User: The target is a MaoC-like domain-containing protein from Alphaproteobacteria.

Target sequence: MIHVERPELLVDHVNAVVTSPTQIIVDDAMIDAFTEISRDPQWIHSSAAKPRTVPGNLLIALVPRLLRECVVVDRYSRCLTVKYENIRFKKPVVSGDTLGLAATIVDVRTRFGATFVTVSINLINQANGDEVVQAVVTDCYEAEELGT

Starting minibinder: MSERDEELLLSILRETIEALAQGDTRAGRELLRSMVRQFAPSLTPDSLREVRDEVRRHAANPNVRLALAQLVVDDPEASRVFDRVEEEERRER

Predicted starting complex, target first:
């Protein structure tokens, strides 16, 4: 875990590699909830499919939850994800699989009280060590206002 | 840098900020690139301070400031200019 008081301090942790302390089981209930929102009717995601393939966009949706455990910032006004780049869905994930995250901070830049943190991530199937998703995520942390 | 050139530099920076305030990111990007390419070689400590002050004055809205920050981060030439702005600010302290 990387833990800093303010987002600009993450510059001292560029190239640090961290793994999420917790993992996520992607089960039928999670797939059901996601497909209700996405309304993507592909048969491979249905509860009748054996194996039931997890939608790739659901895997991306889980990244912030795990990344927040890897990189912790105490004081900021808001944090927005500004982009995902180079997303690769390398192997299928099926209902019941357990996923962890490996993260590497690759760039930290601060402009006008906004700190842009670029992180290379791998979502990893814990049963076999497979890298199932690769991506580069940029989050922006805005500093707390001074003198408020 | 001449006073006229400095006024033009700041005018283009204001136009960049105004374009971003209107949600016109493409125009803001083009204006920022033009400003940086035209004036980066001739920036002085005084003009760097003026750029800082102009950004502070006109980008008080957090969303406009964030949009400007994103354009600068994505543009290596603009990033080098604003590295110099921040470096000069530190030296003044």
């Amino acid at each position: 875990m990387i833990h800093v008081e303010r987002p600009e301090l993450l510059v001292d942790h560029v190239n640090a590699v961290v793994t999420s302390p917790t993992q996520i089981i992607v089960d039928d209930a999670m797939i059901d909830a996601f497909t209700e929102i996405s309304r993507d009717p592909q048969w491979i995601h249905s509860s009748a499919a054996k194996p039931r393939t997890v939608p790739g966009n659901l895997l991306i949706a889980l990244v912030p939850r795990l990344l927040r455990e890897c990189v912790v910032v105490d004081r900021y006004s808001r944090c927005l994800t500004v982009k995902y780049e180079n997303i690769r869905f390398k192997k299928p994930v099926v209902s019941g699989d357990t996923l962890g995250l490996a993260a590497t901070i690759v760039d930290v830049r601060t402009r006008f009280g906004a700190t842009f943190v670029t992180v290379s991530i791998n979502l990893i199937n814990q049963a076999n060590g497979d890298e199932v998703v690769q991506a580069v995520v940029t989050d922006c942390y805005e500093a707390e206002e001074l003198g408020t | 840098m001449s006073e006229r050139d400095e006024e033009l530099l700041l005018s283009i920076l204001r136009e960049t900020i105004e374009a971003l305030a209107q949600g016109d990111t493409r125009a803001g990007r083009e204006l920022l690139r033009s400003m940086v390419r035209q004036f980066a070689p001739s920036l002085t400590p005084d003009s760097l301070r003026e750029v800082r002050d102009e950004v502070r004055r006109h980008a008080a809205n957090p969303n406009v400031r964030l949009a400007l920050a994103q354009l600068v981060v994505d543009d290596p030439e603009a990033s080098r200019v604003f590295d110099r702005v921040e470096e000069e600010e530190r030296r003044e302290r």

Advisor: All structures and binding changes here are computed predictions, not laboratory measurements.

User: What does R65Y do to the starting binder?

Advisor: It is predicted to be deleterious. The binder's R65 rests against the target's F112, and with tyrosine there the binder cannot be placed reliably. A rigid ring may fit worse than a flexible chain. The starting design stays.

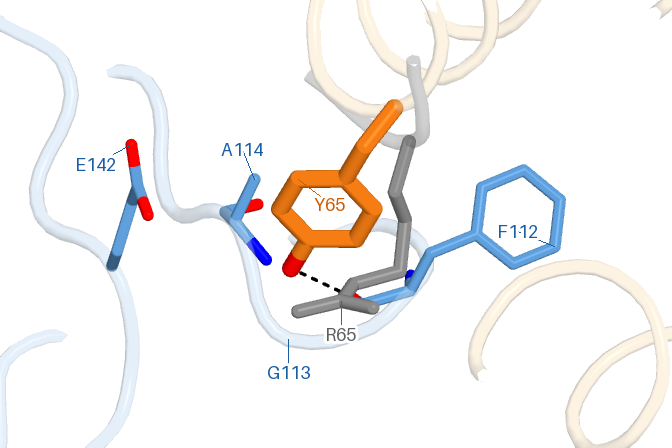
R65Y near target F112, A114 and E142, with the old side chain gray, the new one orange and target residues blue. Only one of the repeated predictions is pictured each time, with dashes for its possible hydrogen bonds; the text counts only contacts that most of the models share.

User: What about N63Q, L66F, L68V and S79H together?

Advisor: The modelled interface deteriorates sharply. The original residues all engage the target: N63 hydrogen-bonds to R78, L66 meets F116 and C140, L68 meets F112, and S79 makes a backbone hydrogen bond with R111. The variant has no dependable placement, and no single change can be blamed.

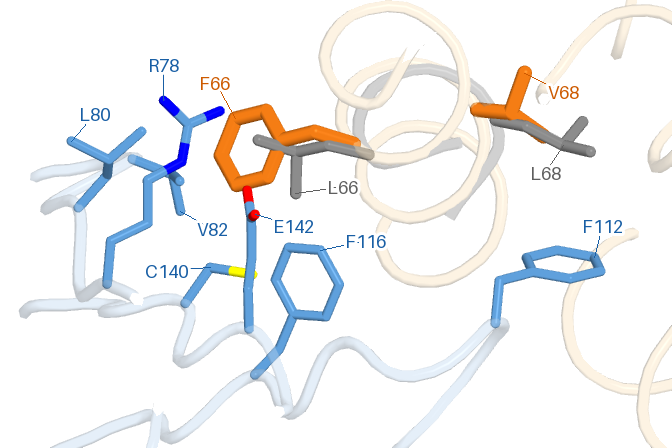
L66F and L68V with target L80, F112, F116 and C140.

User: And R65D?

Advisor: It ranks far lower than the start, and its binding position is uncertain. Aspartate is short and negatively charged, probably a poor substitute for the long arginine stem against the target's F112 ring.

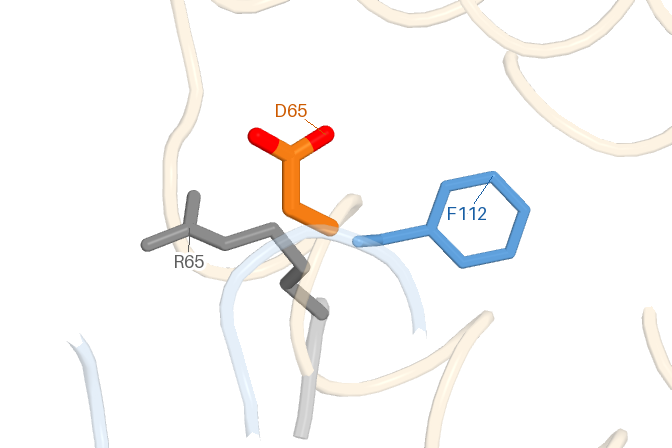
R65D beside target F112.

User: How does D53A fare?

Advisor: The modelled interface improves, making this the best design so far. Position 53, in helix 3, has no steady target contact before or after, so the effect seems indirect. The target's F112 trades binder partners, leaving R65, A69 and V72 for V51 and R52, while the binder's D83 gains a salt bridge to target R109.

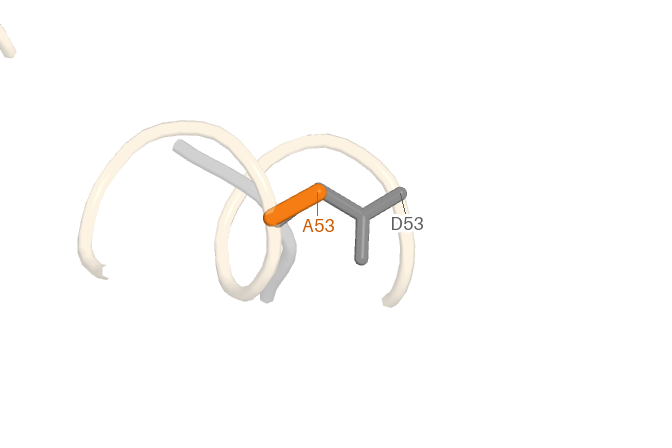
D53A, with the old binder laid onto the new pose and no target residue close enough to draw.

User: What happens on adding R65V, L66R, V72I and S79D?

Advisor: They are expected to enhance affinity, and all are carried forward. In helix 4, V65 settles against target L146, which R65 only grazed. Where L66 made glancing contacts, R66 lies along target L80 and C140 and forms a salt bridge with E142, despite the like charge of target R78 nearby. The larger I72 keeps target R111 and also reaches F112.

In helix 5, S79 only brushed target R109 and R111, whereas D79 forms salt bridges with both and a backbone hydrogen bond with R111. Better charge pairing and nonpolar fit plausibly both help, though the credit cannot be divided.

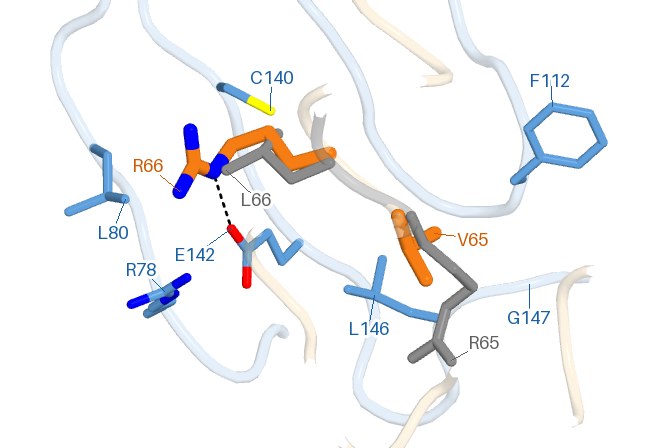
L66R and R65V with target R78, L80, C140, E142 and L146.

User: What follows from E7Q, N63D, V64T and R93Q?

Advisor: This set ranks far below the best design so far and is dropped. Only N63 had a steady contact, its hydrogen bond to target R78. Aspartate might seem a natural partner for arginine, but no reliable complex emerges, and the cause is unresolved.

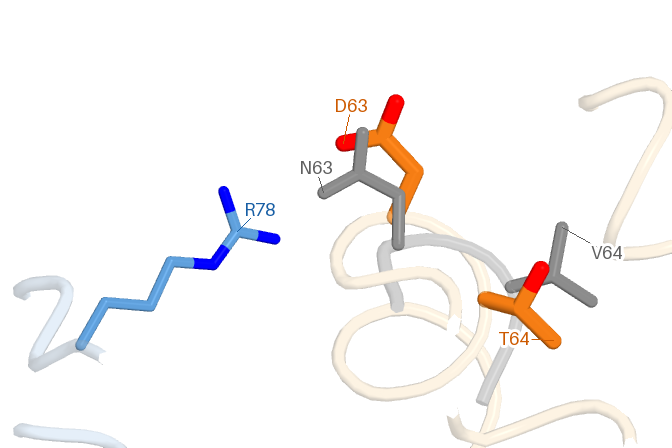
N63D and V64T near target R78, with the variant laid onto the earlier pose.

User: How about R66K, D79W, D83H and E86D?

Advisor: They are predicted to be strongly deleterious, leaving the binding position uncertain. Each replaces a salt-bridging residue: R66 pairs with target E142, and D79, D83 and E86 with target R111. Removing or shortening the acids around that arginine is a likely cost. The set is discarded.

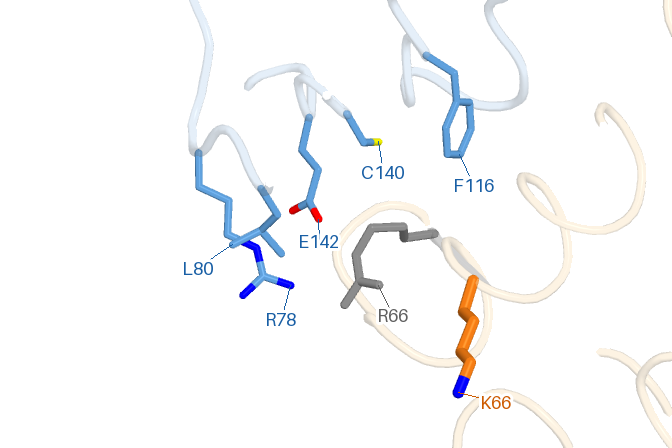
R66K near target R78, L80 and E142, with the variant laid onto the earlier pose.

User: What do E6Q, V64T and Q70G do?

Advisor: The design ranks much lower and is set aside. Binder positions 6 and 64 make no steady contact either way. Q70 lay against target F116, which glycine hardly reaches. Glycine may also loosen helix 4, though its effect is not isolated.

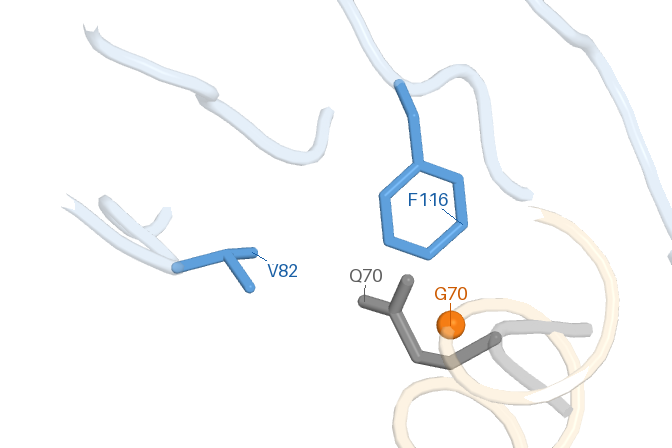
Q70G with target V82 and F116.

User: And R52K, A69F and E86Y?

Advisor: A large drop in affinity is expected, so they are not kept. R52 touched target F112, A69 nestled against target R111 and F116, and E86 paired with R111. No dependable complex is predicted; crowding at 69 and the lost charge at 86 are plausible causes.

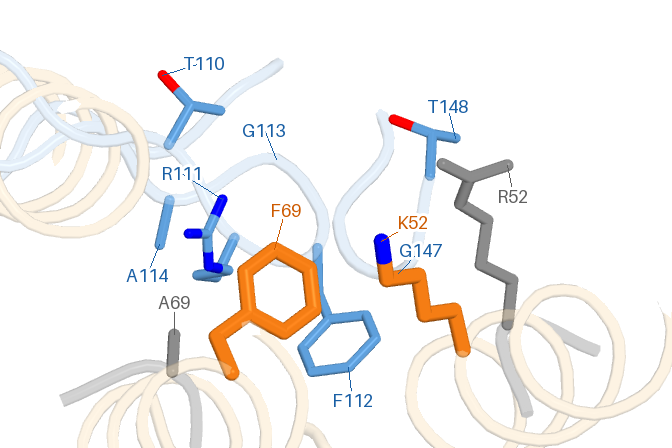
A69F and R52K near target R111, F112 and T148, with the variant laid onto the earlier pose.

User: What does E50A do?

Advisor: It is predicted to be neutral and is not adopted. Neither side chain steadily contacts the target. The binder's R52 gains a hydrogen bond to the backbone of target T148, without evident benefit.

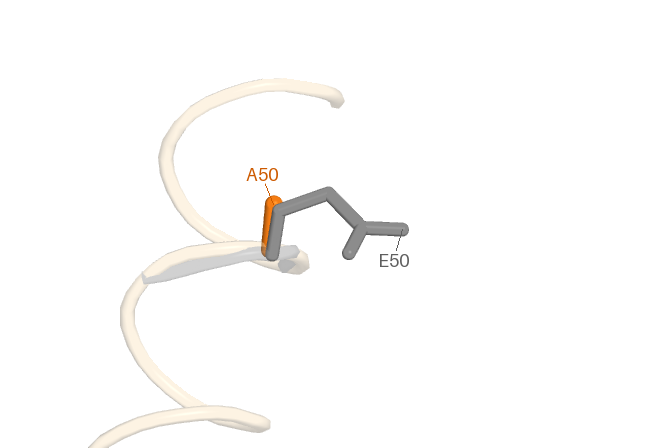
E50A, with no target residue close enough to draw.

User: And E54A?

Advisor: The modelled interface deteriorates greatly, and the change is dropped. E54, also in helix 3, has no steady target contact, yet without it the binder's placement becomes unreliable. The contacts do not explain this.

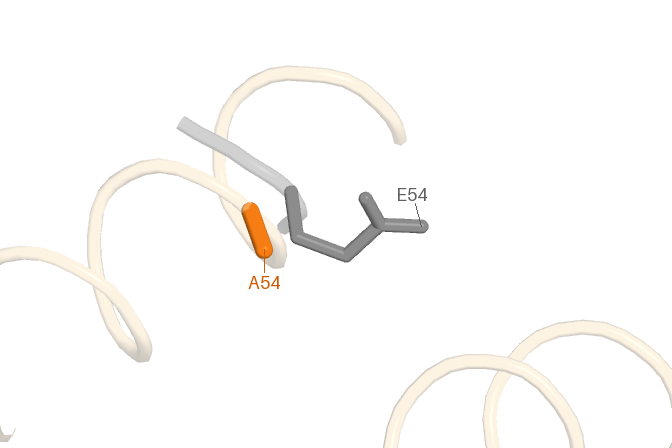
E54A, with no target residue near enough to show.

User: What comes of R56T, A69L, V73E and F82D?

Advisor: The variant ranks far lower and is rejected. R56 only skimmed the target's C-terminal tail, but A69, V73 and F82 together covered target R109, R111, F112 and F116. With no trustworthy placement, one can only infer that bulk at 69 or acids replacing nonpolar groups spoil the fit.

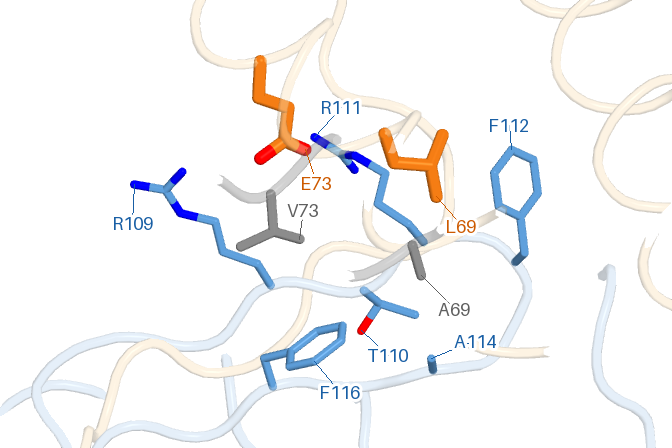
A69L and V73E near target R109, R111 and F116, with the variant laid onto the earlier pose.

User: What about S34E, A40G and D74E?

Advisor: Together they are predicted to be beneficial, giving a new best design so far. Positions 34 and 40 lie in helix 2, and 74 in helix 4. None steadily touches the target before or after, so the contacts leave the gain unexplained.

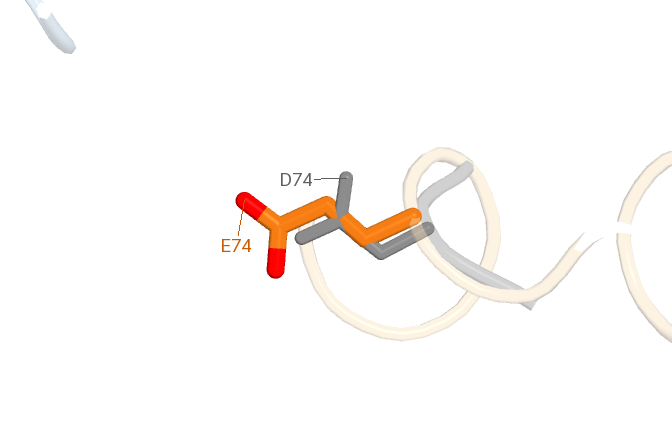
D74E, with no target residue within drawing range.

User: How do V51R, V55A, L68E and E86L fare?

Advisor: They are expected to reduce affinity greatly and are left behind. V51, V55 and L68 surrounded target F112, and E86 paired with target R111. The complex becomes uncertain, perhaps because the ring's nonpolar surroundings shrink and turn charged while a salt bridge is removed.

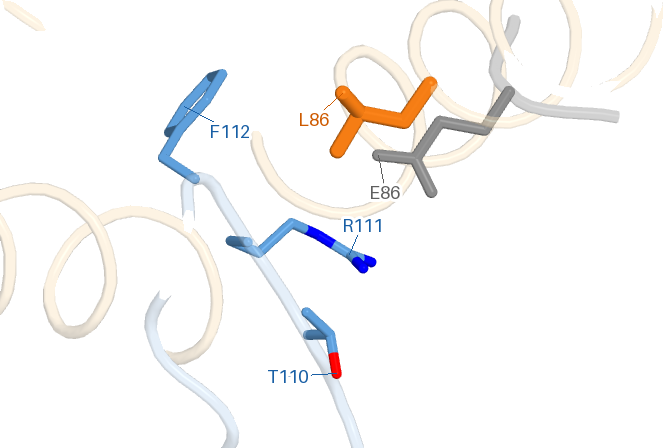
E86L near target R111 and F112.

User: What do R56K, V65L and D83E do?

Advisor: The modelled interface deteriorates markedly, so none is kept. K56 loses the arginine's contact with target G147, L65 meets target F112 instead of L146, and E83 only grazes target R111, where D83 formed a salt bridge. Even these conservative changes seem to upset the fit.

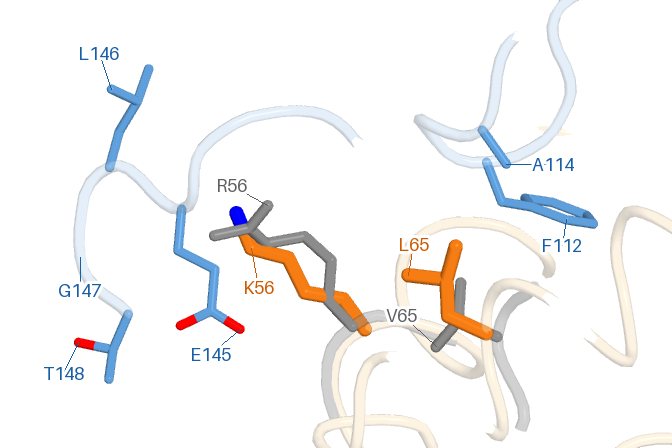
V65L and R56K with target F112, L146 and G147.

User: And R56L, A59G, V65L and D83E?

Advisor: This combination also ranks far below the best design so far. L56 loses target G147, G59 gives up a faint touch on target L146, and L65 only brushes L146. E83 keeps the salt bridge to target R111 here, which suggests that losing hold of the target's tail matters in both rounds.

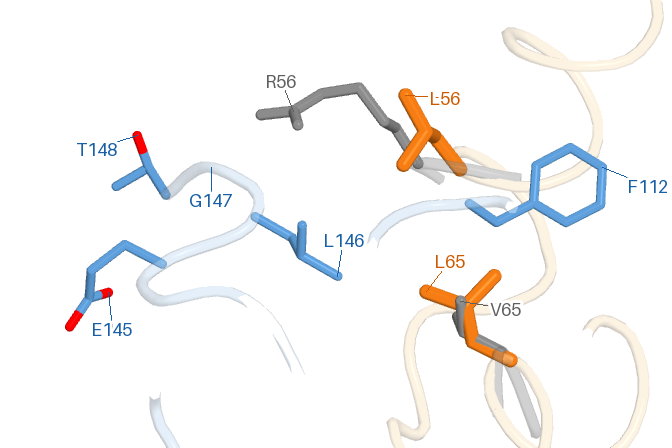
V65L and R56L with target F112, L146 and G147.

User: Which design is best overall, and what does this target want?

Advisor: The best carries S34E, A40G, D53A, R65V, L66R, V72I, D74E and S79D. It ranks far higher than the start, with a confidently predicted interface.

Final sequence: MSERDEELLLSILRETIEALAQGDTRAGRELLREMVRQFGPSLTPDSLREVRAEVRRHAANPNVVRALAQLIVEDPEADRVFDRVEEEERRER

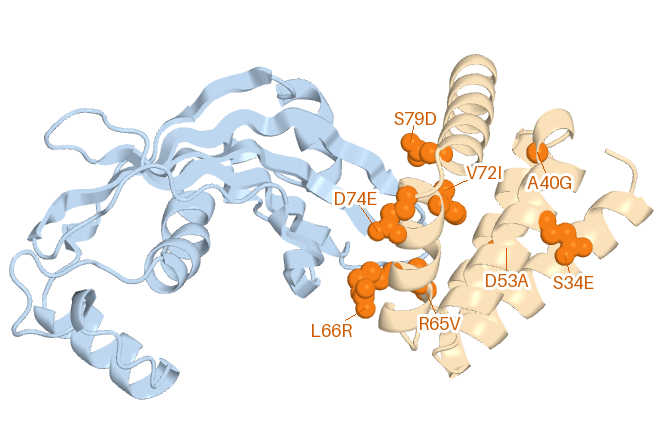
The final complex, with the target pale blue, the binder pale orange and side chains that differ from the start as orange spheres.

The predictions favor nonpolar surroundings for target F112, supplied by binder V51, V55, L68, I72 and F82 and joined by R52. Target F116 is covered by a small A69 alongside Q70 and V73. Binder acids at 79, 83 and 86 suit target R111, with D79 also reaching R109. Binder R66 pairs with target E142, N63 hydrogen-bonds to target R78, and V65 and R56 hold the target's tail at L146 and G147.

They disfavor tyrosine or aspartate at binder position 65 and alanine at 54. With less certainty, since these changes came in groups, they also disfavor leucine at 65, bulk at 69, glycine at 70, charges replacing the nonpolar residues around target F112, and removing the acids facing target R111.